Changes to a nanobody directed at a recombinase catalytic domain

A tryptophan on one of the target's helices marked this site, which extended across neighboring hydrophobic side chains to an exposed strand edge. The target was a resolvase/invertase-type recombinase catalytic domain-containing protein from Chloroflexi bacterium ADurb.Bin360. Nothing was measured at the bench, and all structures and effects on binding were computed.

Target sequence: MDELNLTGKRIAFYTRSRDLEPDFGRAMQEDGCADFVTRHGGSITQRFADVKVSGEYPHAFPGLTALEQACIAGEVDYIVVYSSDRIMRNRAQWSHLHAILDTGVEILFATENLVLQRSPETA

Starting nanobody: QVQLVESGGGSVQPGESLRLSCQASGRIDQFDFSAWYRQAPGKQRELVARIYDPYITAYGDSAWGRFTISRDNTRNTVYLQMTSLNVEDTAVYYCNGRRDWDFNSDDDDQYWGRGTQVTVSS

Structure prediction before any mutation:
């Protein structure tokens, strides 16, 4: 991550909240992601969110869908997420990740210091 | 129980490359993800790279830009291609596999290999 430079980049924040107060949980995650992005010279320029409703079977992610469409439209250089469990814990999210990574956008996990990338061997 | 066996370690000079292999005794595509970790003398084990499926991979600070993780389901093998090696990459490298990470299960089934030594010295 020391070589990561986010200056001038279009950076989308994505979150998925499970809290009874989703705005509070989103604010904490956004603060952590903003700190990460600022340390690498950038700022968050777009925001996308999903909320898990207790007791419902999750089969749609409208926030992640909107983020995917922004990536396909060429509007995003990087995505920042608080941790991997926000975007990868439900395998239904993985089809969205395939589409996003196919555009060349990389996903940064702020609290894990990980970069999610398209596999070079399938590119 | 699934066994993981690493190979491909050895001694090399700075700037050289190595390819590590991890052979699974069971089907490797049934893991939610597979990973390479490393542990240098006197340091904690750290994540190097993770593969969720053949299309989705993740890299930690130590690997970014230099290492590539890949998977061959036909051979039940996970690879770590390491390039531009330096002395700080000297460590025992461990293969790891995890099942039931995502399915709202409290049980995480983790599988670890015994490790393979990589030594980089001039």

Numbering is sequential along each chain, not by an antibody scheme. In the starting model, the nanobody's CDR2 lay against the target's Trp94 and His98 and made backbone hydrogen bonds with its Val115, Gln117 and Ser119. CDR1 and CDR3 reached the target's Met88 to Arg91 stretch. Every change below was in the nanobody.

1. Trp101Asp, in CDR3, was predicted to impair binding severely. The tryptophan had rested against the target's Met88 and Arg89, and without it no reliable complex emerged. A short carboxylate probably could not replace the broad surface of the indole.

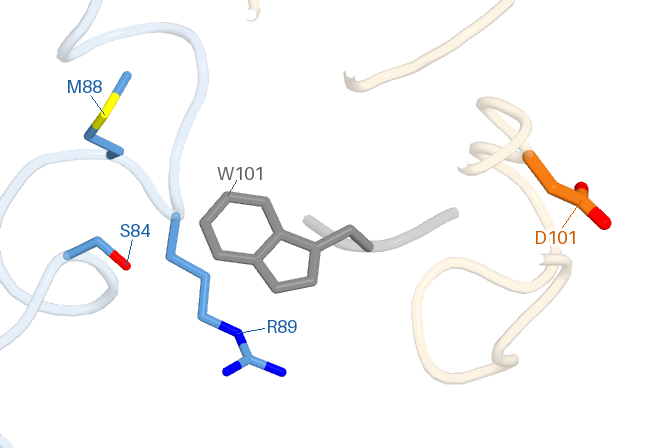
Trp101Asp laid onto the earlier pose near Met88 and Arg89, with the old side chain gray, the new one orange and target residues blue. Each close-up shows one of several predicted models, with close polar atoms joined by dashes; the discussion ignores those that don't recur across predictions.

2. With Tyr52Leu, in CDR2, predicted affinity was far lower. The tyrosine had touched the target's Met88, Trp94 and Leu116, whereas the leucine variant could not be placed with confidence. Hydrophobicity alone seemed insufficient there.

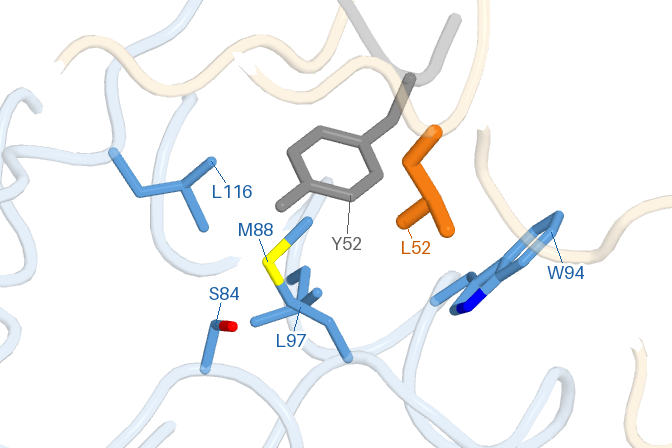
Tyr52Leu with the target's Met88, Trp94 and Leu116.

3. Computed binding went down with Tyr55Leu, also in CDR2. Leucine kept the backbone hydrogen bond to the target's Ser119 but lost the ring's contacts with His98 and Thr122, presumably for lack of reach.

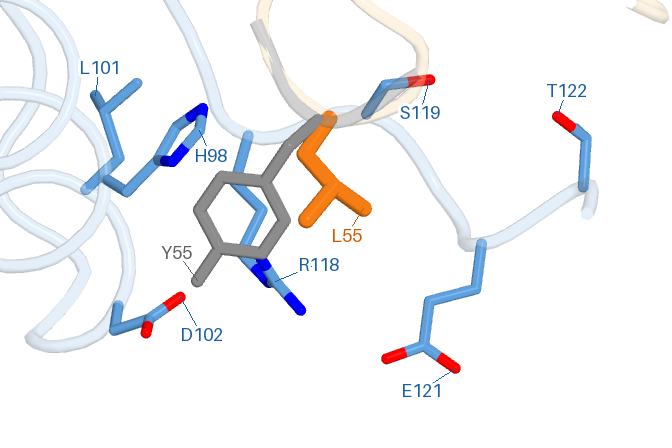
Tyr55Leu among the target's His98, Ser119 and Thr122.

4. Thr57Phe, in CDR2, was predicted to weaken binding greatly. Threonine had hydrogen-bonded to the backbone of the target's Gln117 through both its main chain and its side chain, and had touched Ser119. The variant's pose was uncertain, perhaps because a rigid ring was hard to fit beside the paired strands.

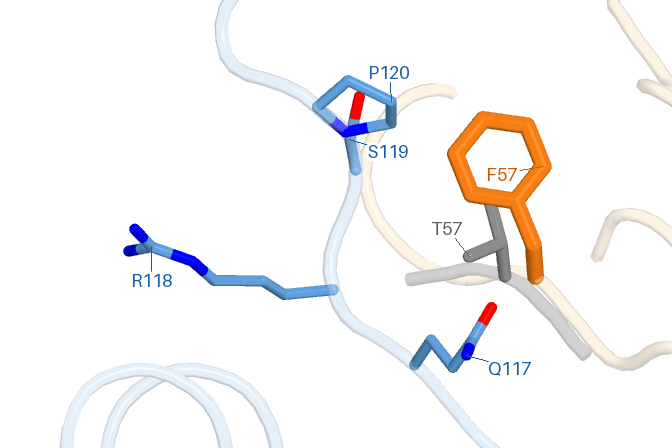
Thr57Phe beside the target's Gln117 and Ser119.

5. Predicted affinity was much lower for Asp53His. This CDR2 aspartate had lain against the target's Trp94 and hydrogen-bonded to His98, and histidine gave no dependable pose. A small acceptor may have suited that space better than another ring.

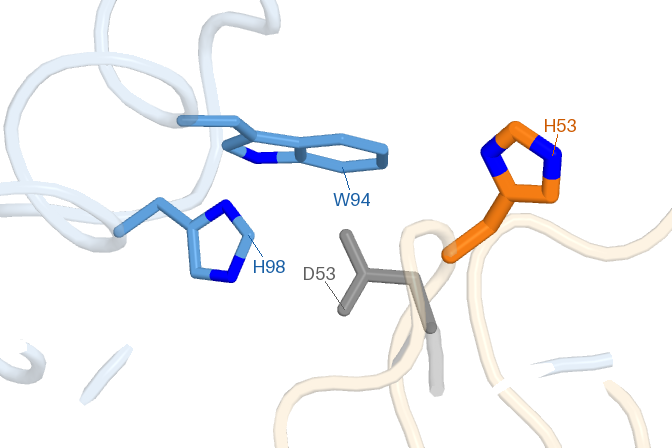
Asp53His with the target's Trp94 and His98.

6. Trp101Ser sent computed binding sharply down. The model could not settle on a complex once the indole was gone from the target's Met88 and Arg89. Since serine is neutral, lost bulk was a likelier explanation than charge for both results at this position.

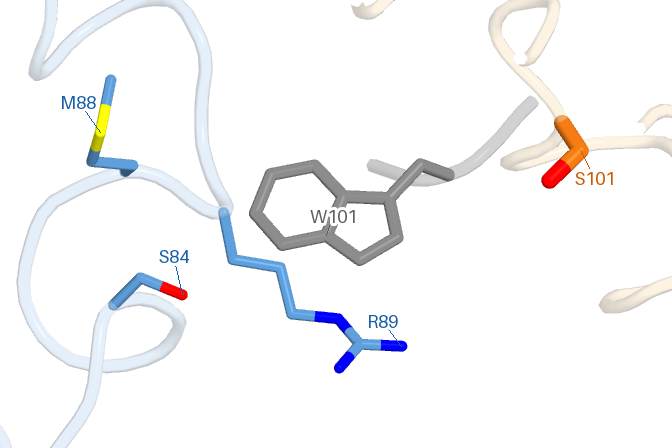
Trp101Ser laid onto the earlier pose near the target's Met88 and Arg89.

7. Tyr52Lys was predicted to impair binding badly, and its placement was unreliable. It removed the ring from among the target's Met88, Trp94 and Leu116, and probably brought a charge into nonpolar surroundings.

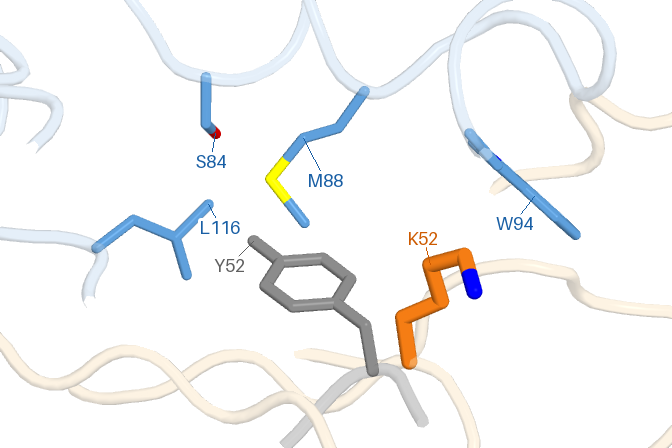
Tyr52Lys near the target's Met88, Trp94 and Leu116.

8. For Tyr52Met, predicted affinity was far lower, again without a trustworthy pose. Even a flexible nonpolar chain did not stand in for tyrosine against the target's Met88, Trp94 and Leu116, suggesting a need for its flat ring or possibly its hydroxyl.

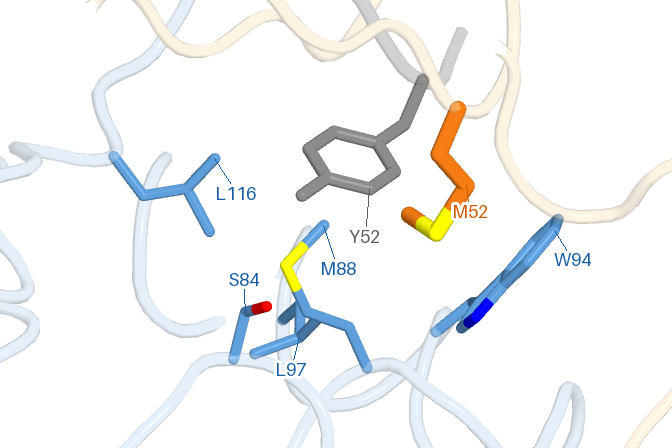
Tyr52Met with the target's Met88, Trp94 and Leu116.

9. Pro54Gly, in CDR2, was predicted to strengthen binding greatly and became the best design so far. Proline had made a backbone hydrogen bond with the target's Ser119, while glycine only grazed Ser119 and Thr122. The nanobody's Ala58 also eased off the target's Leu116, and its Trp101 left Met88. These contacts did not explain the gain, though glycine may have allowed a turn geometry closed to proline.

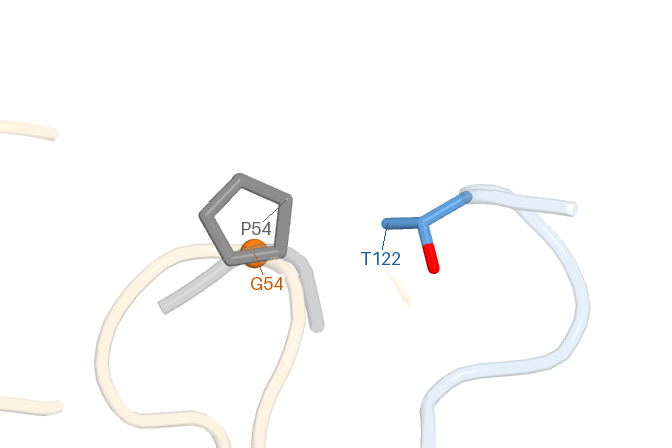
Pro54Gly near the target's Thr122.

10. Adding Thr57Leu to the Gly54 design made computed binding go down. The hydrogen bonds to the target's Gln117 and the Ser119 contact disappeared, and leucine instead met the target's Phe109, Leu114 and Leu116. The nanobody's Trp101 regained Met88. Leucine seemed to have reached a hydrophobic patch at the cost of backbone pairing, and Thr57 stayed.

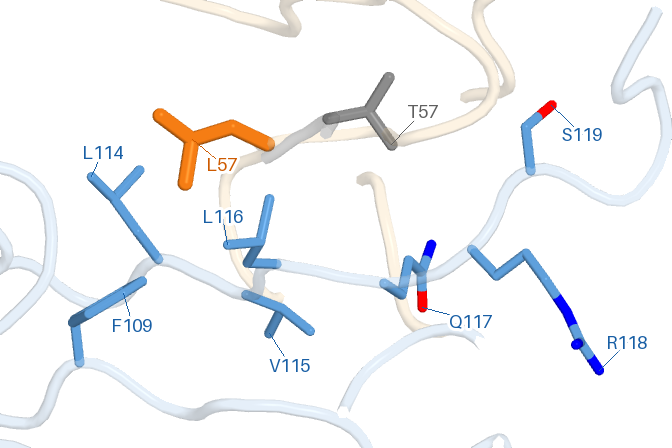
Thr57Leu with the target's Phe109, Leu114, Leu116 and Gln117.

11. Asp32Phe/Ala58Leu was predicted to improve binding, and both changes were carried forward. In CDR1, position 32 traded a salt bridge with the target's Arg91 for a ring against Trp94. In CDR2, where alanine had hardly reached the target's Val115 and Leu116, leucine covered Phe109, Leu114 and Leu116. The nanobody's Asp53 switched from leaning on Trp94 to hydrogen-bonding with it, while its Leu47 and Ile56 lost the target's Leu114 and Leu97, respectively. Either new side chain could have helped by burying nonpolar surface, and their contributions could not be separated.

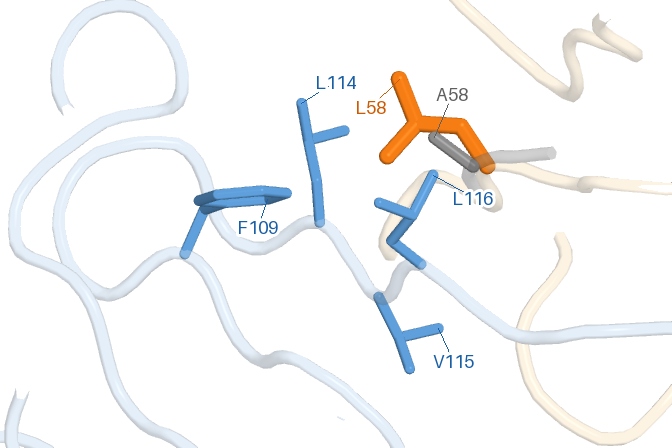
Ala58Leu with the target's Phe109, Leu114 and Leu116.

12. Against that new best design, Thr57Leu/Leu58Val had a much lower predicted affinity. No convincing complex formed. The pair removed the threonine hydroxyl that bonded to the target's Gln117 and shortened the side chain covering Phe109, Leu114 and Leu116, so this variant alone could not assign the loss to either.

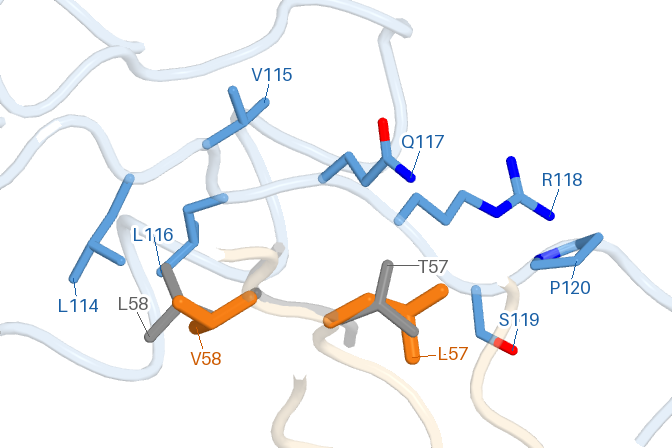
Thr57Leu/Leu58Val along the target's Leu114 to Pro120.

13. Trp101Asp, now made in the Phe32, Gly54 and Leu58 background, was predicted to weaken binding severely. Here the tryptophan had lain against the target's Asn90 and Arg91, whereas aspartate only brushed Arg91. The hydrogen bond from the nanobody's Asp53 to Trp94 also went. Aspartate was apparently too short to make use of the nearby positive charge.

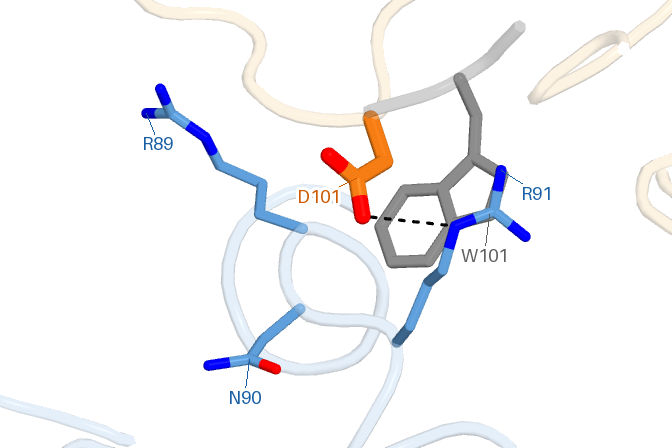
Trp101Asp near the target's Asn90 and Arg91.

14. Tyr59Phe, in CDR2, left computed binding essentially unchanged and was not kept. Phenylalanine preserved the backbone hydrogen bond to the target's Val115 and the contact with Gln117, although the nanobody's Trp64 lost touch with the target's Met1. The hydroxyl appeared dispensable.

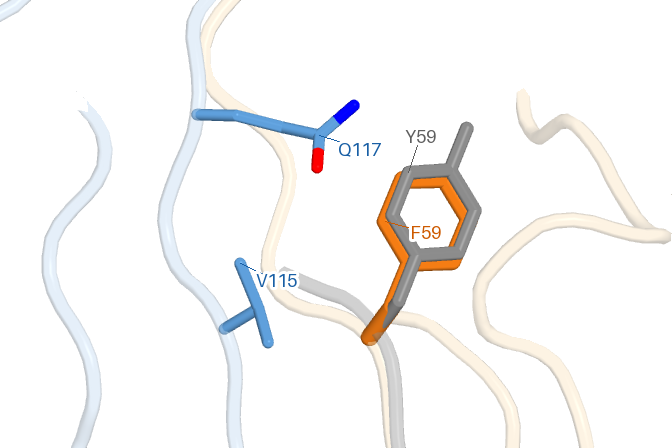
Tyr59Phe beside the target's Val115 and Gln117.

15. Predicted affinity was lower with Trp101Glu. Glutamate formed a salt bridge with the target's Arg91, but the indole's contacts with Asn90 and Arg91 were lost, as was the bond between the nanobody's Asp53 and Trp94. The longer reach probably made it less costly than aspartate, though the ion pair did not make up for the ring.

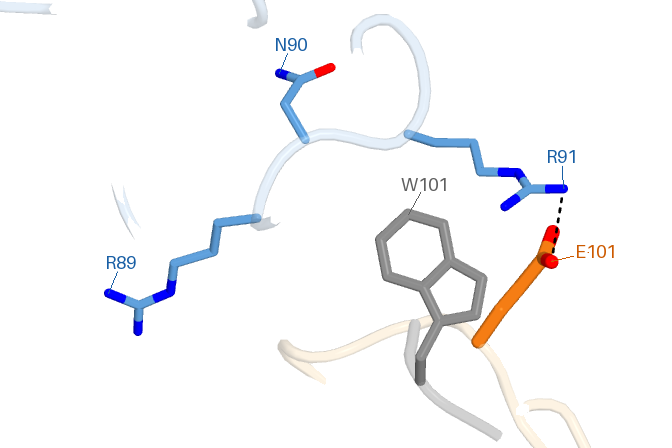
Trp101Glu near the target's Asn90 and Arg91.

16. Thr57Leu, made with Leu58 in place, was predicted to improve binding and was kept. Leucine gave up the side-chain hydrogen bond to the target's Gln117 but retained the backbone one and touched Ser119. The nanobody's Asp53 lost its bond to Trp94. Unlike in variant 10, Leu58 already occupied the hydrophobic patch, which may have held Leu57 in register. Variant 12 differed from this one only in having Val58, so its large predicted loss traced to the shorter side chain there.

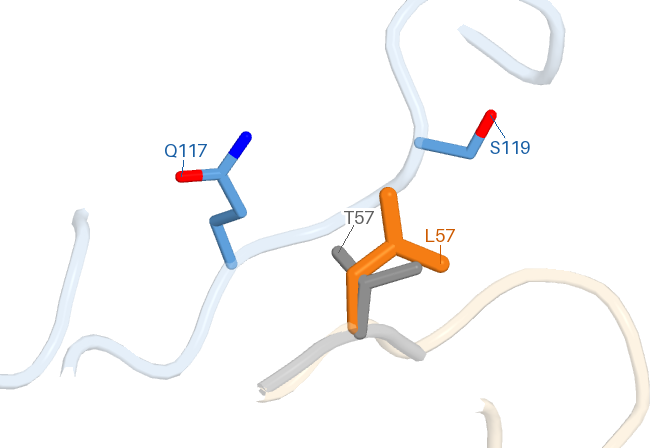
Thr57Leu with the target's Gln117 and Ser119.

The best design overall carried Asp32Phe/Pro54Gly/Thr57Leu/Ala58Leu. Its interface was modelled with confidence, and its predicted affinity was far higher than that of the starting nanobody.

Final nanobody: QVQLVESGGGSVQPGESLRLSCQASGRIDQFFFSAWYRQAPGKQRELVARIYDGYILLYGDSAWGRFTISRDNTRNTVYLQMTSLNVEDTAVYYCNGRRDWDFNSDDDDQYWGRGTQVTVSS

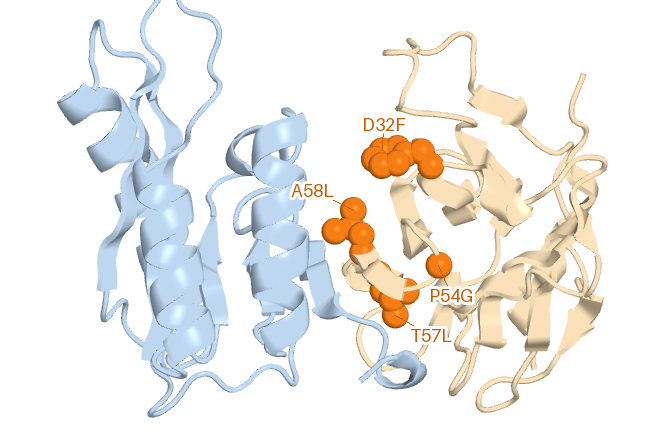
The final complex, with the target pale blue, the nanobody pale orange and side chains that differ from the start as orange spheres.

The predictions favored an interface carried by CDR2, with nanobody positions 55, 57 and 59 pairing backbone to backbone with the target's Ser119, Gln117 and Val115. They favored leucine at 58 over the target's Phe109, Leu114 and Leu116, and leucine at 57 only alongside it. Around the target's Trp94 and His98, they favored tyrosines at 52 and 55, aspartate at 53 and glycine at 54. Phe32 also lay against Trp94, but was never tested alone. Either tyrosine or phenylalanine served at 59. Tryptophan beat every replacement at 101, although it was not among the final model's contacts.

The changes to avoid, on these predictions, were non-aromatic side chains at 52 or 55, histidine at 53, phenylalanine at 57, valine at 58 next to Leu57, and small or acidic residues at 101.